# Minibinder variants against an RNase H-like domain protein of Austropuccinia psidii

The target was the reverse transcriptase RNase H-like domain-containing protein from Austropuccinia psidii MF-1.

Target sequence: MTVDRVRAFESLGEALTNSPLLLMPDCKLPFQLYIDASGDGLGASLHQAQIINDKPVEGPICFISRQIKPTEARYGASQMECLCLVWALEKLNYFLEGLAFEVITDCTAVKSLVNMKTPKRHMLRWQIAIQEDRGNMTIVHKDGGIHKNKDGLSR

Starting binder sequence: NEELRRQAKYYTRKARMHHDRALAIIQDDEADDAASHREIRRNLRKYMIAFDRAKELTAILNQ

All structures and shifts in binding reported here are a model's predictions for each variant, not measurements.

## Around target K28, Y94 and F63

Round 1 made the change D52→A in the binder's second helix, and computed binding went down relative to the starting design, which remained the incumbent. D52 had only grazed target K28, and the variant could not be placed reliably. Removing a negative charge near that lysine may have cost a loose electrostatic attraction.

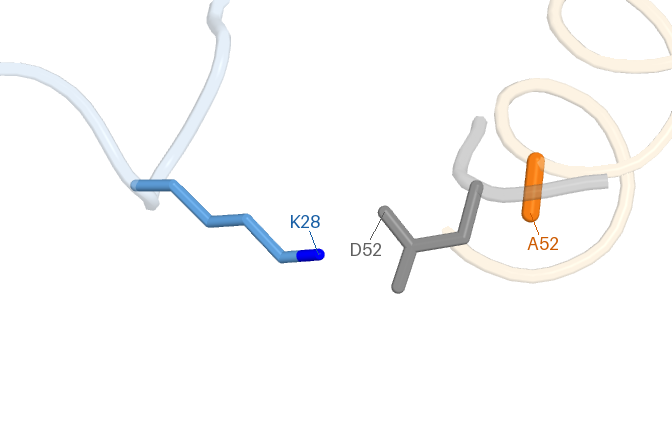
Binder change D52→A beside target K28, with the old side chain in gray, the new one in orange and the target residue in blue. The close-ups each come from a single predicted structure, whose polar contacts are dashed; the discussion ignores those that don't recur across predictions.

In round 2, H37→L in the second helix was predicted to destabilize the complex greatly. H37 had formed a hydrogen bond with target Y94, which a leucine side chain cannot do. Losing that bond was a plausible cause, although the variant's position on the target was uncertain.

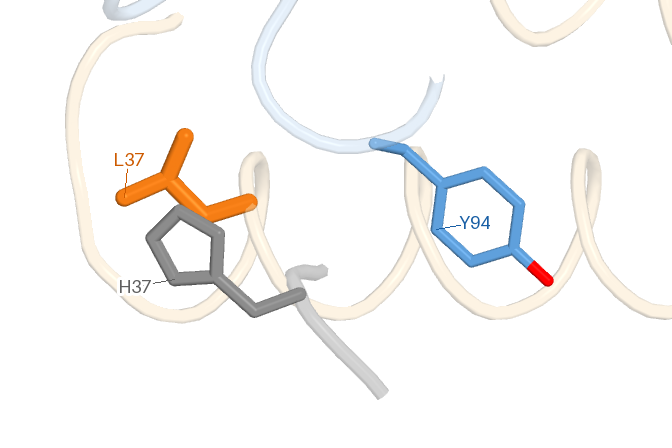
Binder change H37→L, shown with target Y94.

Round 3 combined Q27→R + E30→D, and the modelled interaction got stronger, making this the incumbent. In the first helix, R27 kept the glutamine's hydrogen bond to the backbone of target F63, while loop position 30 had no consistent contact before or after. The binder shifted, and its R16 stopped packing against target M24. The longer arginine may have reached the strand from a better position, but neither change was tested alone.

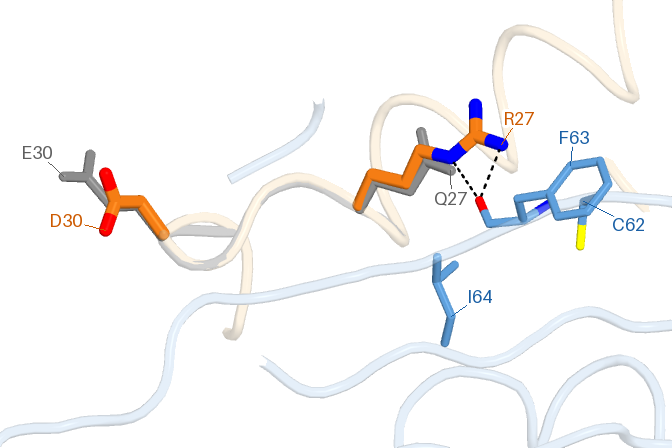
Binder changes Q27→R + E30→D near target C62, F63 and I64, with the old binder superimposed on the new pose.

With H37→N in round 4, the binder was predicted to bind far more weakly. No dependable arrangement emerged to show whether the hydrogen bond to target Y94 survived. Asparagine is polar yet fared badly, as leucine had, suggesting that histidine's reach or ring shape mattered as well as its polarity.

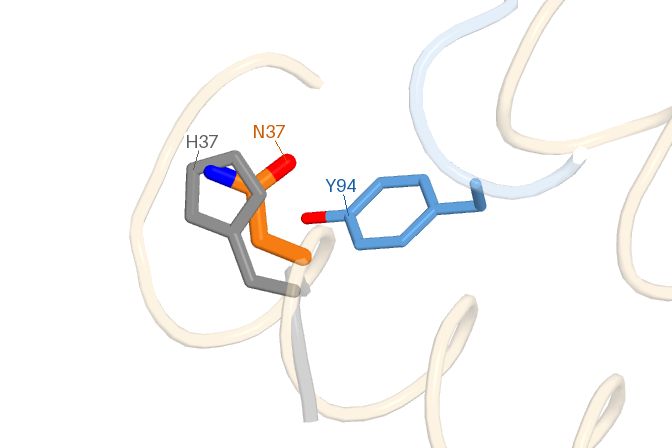
Binder change H37→N, shown with target Y94.

## The two helices, from target M24 to Y94

Round 5 introduced R13→I + Y47→D, and computed binding fell sharply. Binder R13 had no regular partner, whereas Y47, in the second helix, lay against target P25 and hydrogen-bonded to its backbone. The variant had no clear binding mode. A short, charged aspartate would be expected to supply neither the ring's surface nor its hydrogen-bond donor, though R13→I may also have contributed.

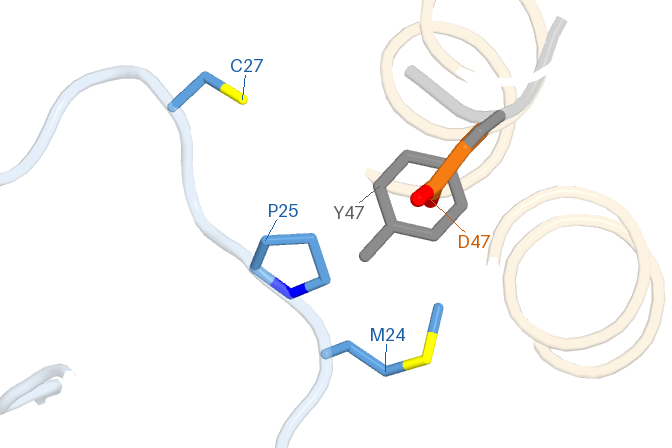
Binder change Y47→D beside target M24, P25 and C27.

R13→K + A15→L, both in the first helix, made the modelled interaction much weaker in round 6. Binder R13 had lacked a lasting contact, and A15 had just brushed target M24. Leucine may have been too bulky for alanine's place, but the paired changes and an unreliable pose left this unproven.

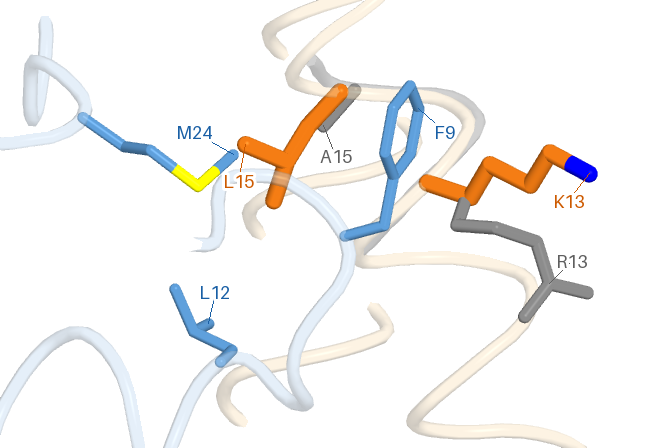
Binder changes A15→L + R13→K near target F9, L12 and M24, with the variant overlaid on the earlier design's pose.

In round 7, I40→L + N62→E was predicted to destabilize the complex. Both changes replaced contacts on the second helix: I40 had rested on target Y94, and N62 had hydrogen-bonded to target N53. The new contacts could not be established, so altered branching, the longer and charged glutamate, or both could have been responsible.

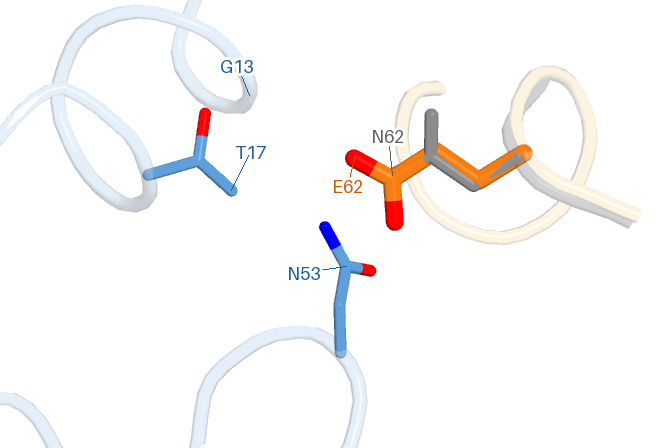
Binder change N62→E near target G13, T17 and N53, with the variant overlaid on the earlier design's pose.

The round 8 variant, R13→Q + I40→M, was predicted to bind much more weakly. Its placement was uncertain. Of the two original residues, only I40 had a stable contact, with target Y94, and flexible methionine may have supported that ring less well than isoleucine. An effect of losing the charge at binder position 13 could not be excluded.

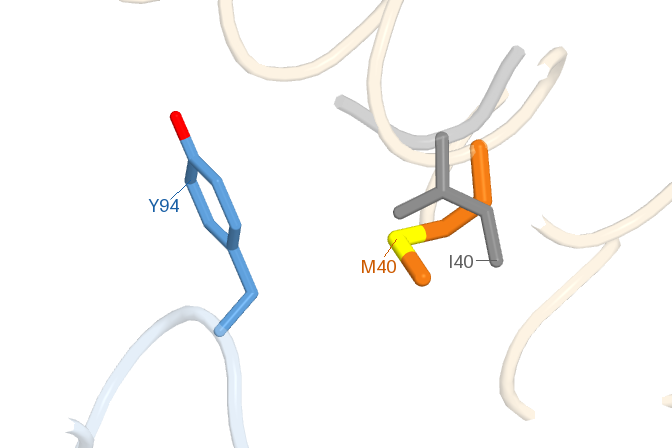
Binder change I40→M, shown with target Y94.

Round 9 tried T12→G + R16→Y, and computed binding dropped steeply. Both first-helix residues had lightly touched target M24, with R16 also skimming target L22. The variant yielded no trustworthy pose. Glycine tends to loosen helices and tyrosine replaces a flexible cation with a bulky ring, so either could have disturbed this edge.

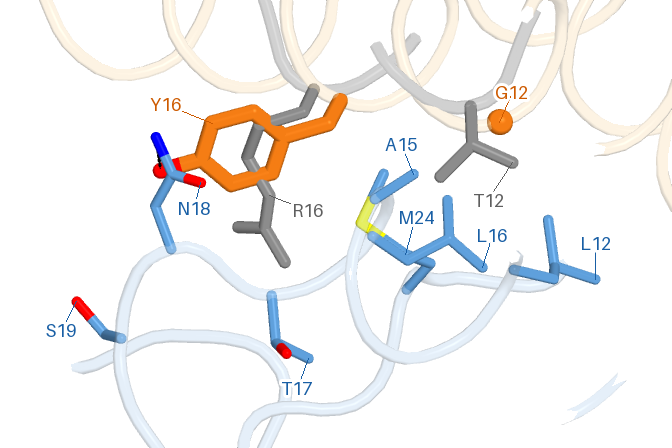
Binder changes R16→Y + T12→G near target residues including A15, N18 and M24.

After A8→L + H18→Y in round 10, computed binding went up, and both changes were carried forward. Neither first-helix position held a steady contact with the target before or after, so the contacts did not explain the gain.

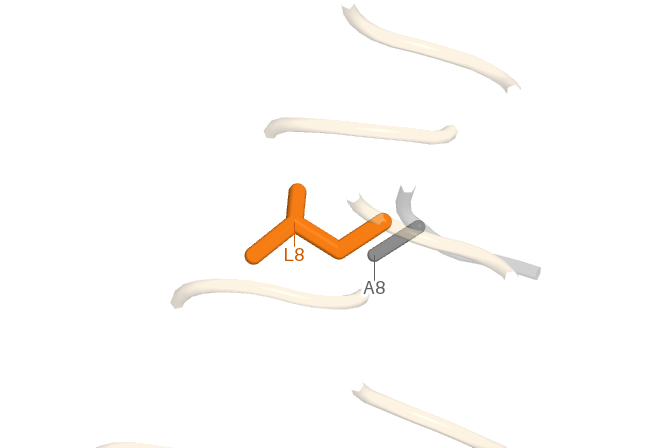
Binder change A8→L, with no target residue near enough to be drawn.

## The loop and second helix along target K91 to E97

In round 11, D29→Y + H37→L was predicted to destabilize the complex severely. Loop residue D29 had formed a salt bridge with target K91, and binder H37 a hydrogen bond with target Y94. The variant could not be positioned with confidence, but neither replacement could make its predecessor's bond. Because H37→L had already been very damaging alone, the cost of losing the salt bridge remained unknown.

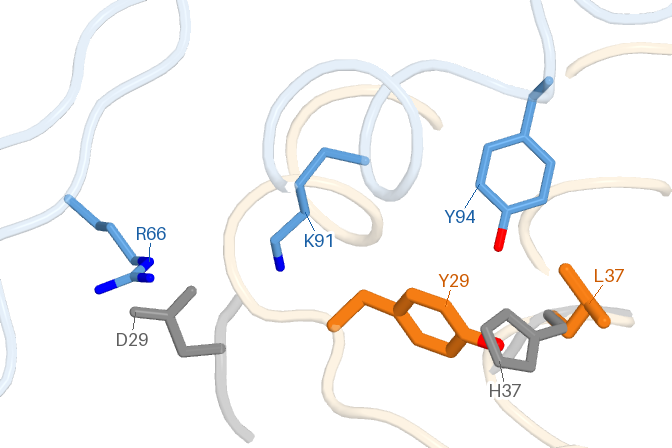
Binder changes D29→Y + H37→L near target R66, K91 and Y94, with the variant overlaid on the earlier design's pose.

Round 12 paired H37→Q + L44→I, and the modelled interaction became far weaker. Q37 preserved the hydrogen bond to target Y94. However, L44 had spanned target Y94 and F95, whereas I44 reached only F95. Binder L23 also lost target F95, and binder I26 lost target Y94. The hydrogen bond was evidently insufficient by itself, and thinner packing around the two rings was a likely cause, though it could not be assigned to one change.

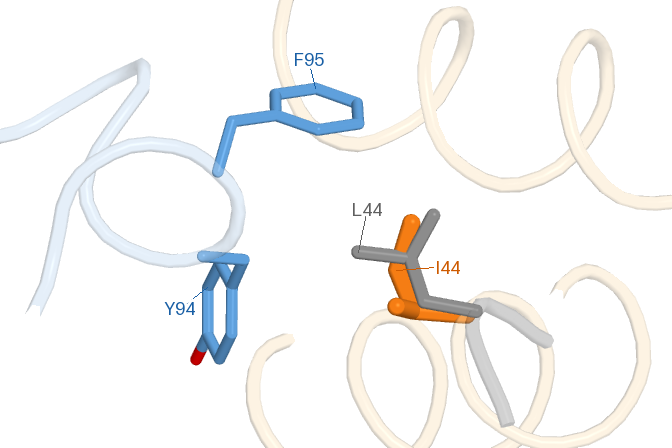
Binder change L44→I beside target Y94 and F95.

With R16→K + R41→M in round 13, the binder was predicted to bind more weakly. Position 16 kept its marginal contact with target M24. In the second helix, M41 still lay against target Y94 but lacked the salt bridge that R41 had made with target E97. This suggested that arginine's charged tip was useful along with its hydrocarbon stem, although the change was not isolated.

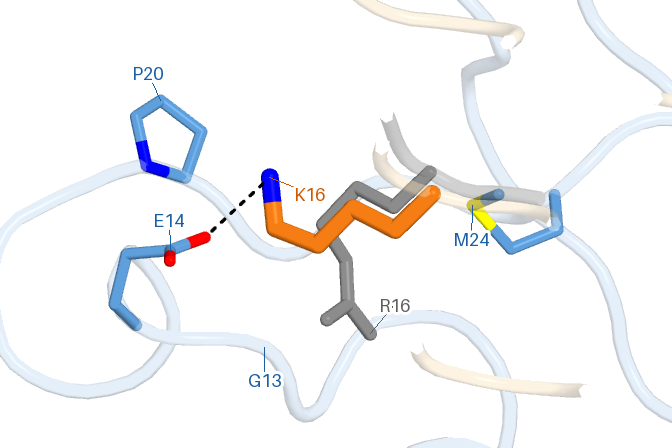
Binder change R16→K near target G13, E14, P20 and M24.

L44→V + F51→Y lowered computed binding in round 14. Like isoleucine before it, V44 retained target F95 but lost target Y94, consistent with β-branched side chains failing to span both rings. Further along the helix, Y51 kept phenylalanine's contacts with target M24 and D26 but exchanged target P25 for target L16. Either rearrangement could have accounted for the decline.

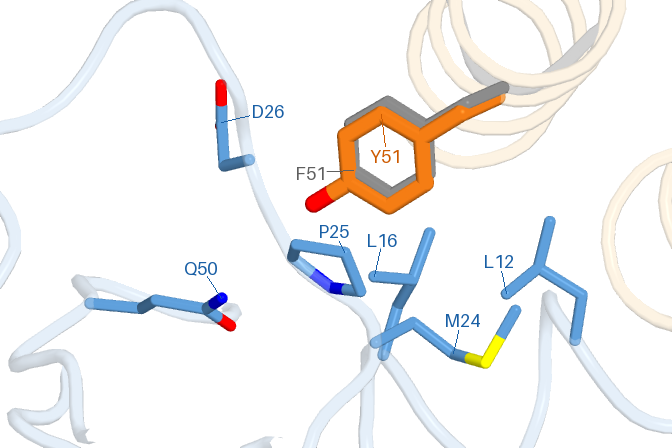
Binder change F51→Y near target residues including L16, M24, P25 and D26, with the old binder superimposed on the new pose.

Round 15 tested I40→L alone, and the modelled interaction got much weaker. L40 still met target Y94, but binder H37 lost its hydrogen bond to that residue, binder I26 traded it for target F95, and binder F51 lost target M24. Since the two side chains differ only in branching, isoleucine's shape appeared to help hold the surrounding contacts in register.

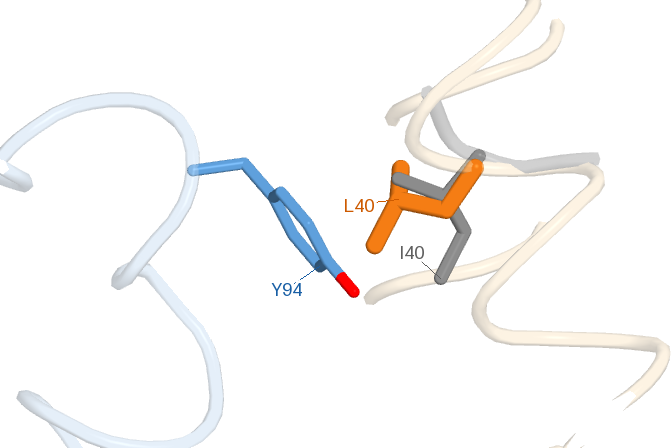
Binder change I40→L, shown with target Y94.

## The surface formed by target P25, Y94 and F95

In round 16, H19→F + K46→L was predicted to stabilize the complex, and the variant became the incumbent. In the first helix, F19 kept histidine's contacts with target P25 and F95 and added target I61. Binder I26 gained contact with target F95 as binder L23 lost it, while position 46 had no persistent partner in either form. A nonpolar ring plausibly suited these hydrophobic neighbours better, although K46→L may have shared the credit.

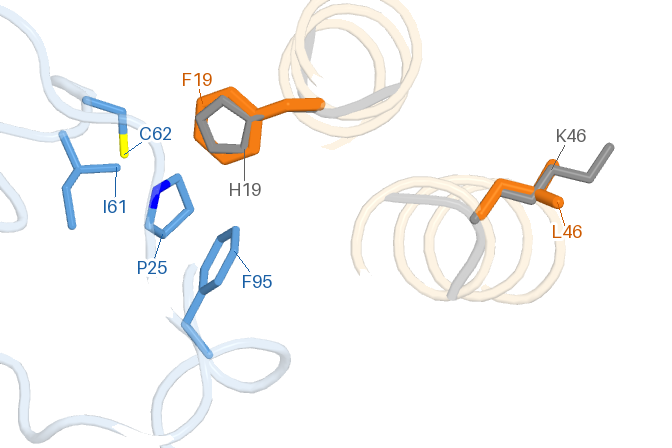
Binder changes H19→F + K46→L, shown with target P25, I61, C62 and F95.

Round 17 brought I40→A + D52→S, and computed binding went far down. A40 no longer reached target Y94, S52 gave up the faint contact with target K28, and binder F51 came away from target P25. Alanine probably left a gap beside the tyrosine, but round 1 suggested that removing binder D52 could also carry a cost.

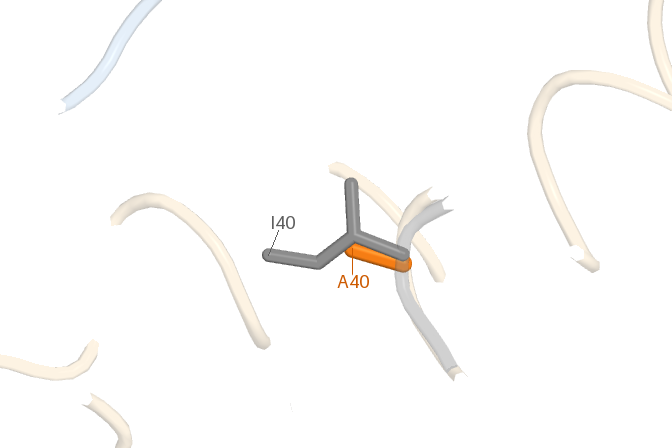
Binder change I40→A, with the old binder superimposed on the new pose and no target residue near enough to be drawn.

The single change F19→L in round 18 gave a binder predicted to bind more tightly, which took over as the incumbent. L19 held target P25 and F95 but relinquished target I61. Binder L23 regained target F95, and binder I26 lost it. The extra contact made by phenylalanine was therefore dispensable, and a smaller hydrophobic side chain may have let the helix settle more comfortably.

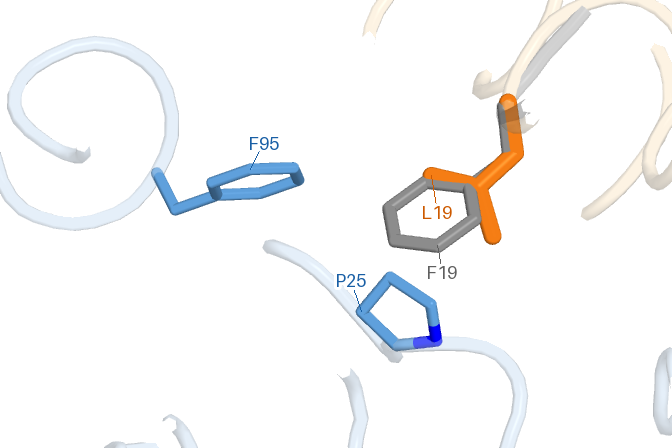
Binder change F19→L beside target P25 and F95, with the old binder superimposed on the new pose.

In round 19, Y47→H left computed binding about the same, and the incumbent was retained. H47 kept the packing against target M24 and P25 and the hydrogen bond to the P25 backbone, but lost target C27. Binder A15, R16 and L19 each gained packing against target M24, perhaps in compensation. Unlike the aspartate of round 5, histidine shares tyrosine's flat ring and ability to donate a hydrogen bond, which may explain why it was tolerated.

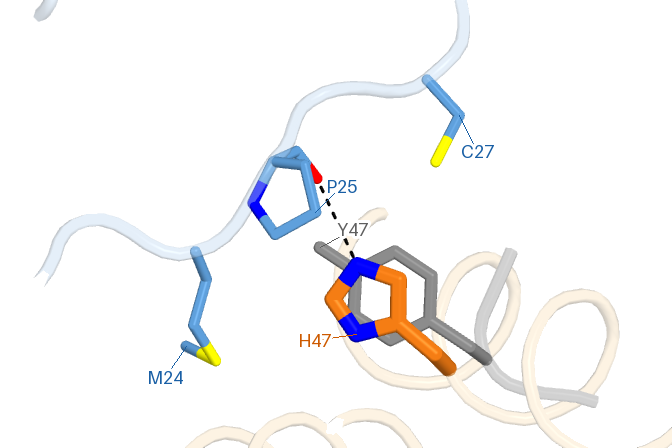
Binder change Y47→H beside target M24, P25 and C27.

## The interface as a whole

The best design came from round 18 and carried A8→L + H18→Y + H19→L + Q27→R + E30→D + K46→L. It was predicted to bind far more tightly than the starting design, and its interface was modelled with confidence.

Final binder sequence: NEELRRQLKYYTRKARMYLDRALAIIRDDDADDAASHREIRRNLRLYMIAFDRAKELTAILNQ

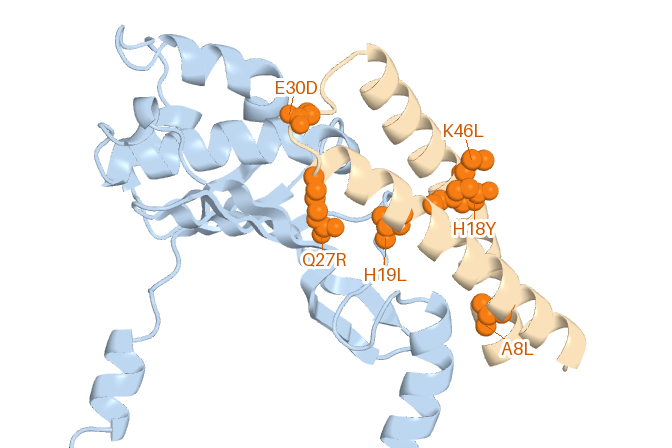
The whole final complex, with the target in pale blue, the binder in pale orange and the side chains that differ from the start as orange spheres.

Above all, the predictions favored a close fit around target Y94 and F95, supplied by binder L19, L23, I26, H37, I40, R41 and L44. Single changes supported histidine at position 37 for its hydrogen bond, isoleucine at 40 for its shape, and leucine over phenylalanine at 19. Paired changes pointed less firmly to leucine at 44, spanning both rings, and arginine at 41, reaching target E97.

Along target M24 to C27, the favored design placed binder Y47, M48 and F51, with position 47 accepting either tyrosine or histidine as a hydrogen-bonding ring. Polar links completed the modelled interface: binder R27 to the backbone of target F63, and binder D29, K55 and N62 to target K91, D26 and N53, respectively. Their individual contributions were not isolated.

The predictions disfavored replacing binder H37 or I40, even with similar residues. They also went against variants with β-branching at binder position 44, aspartate at 47, glycine at 12 or added bulk at 15, although each of these came with a second change.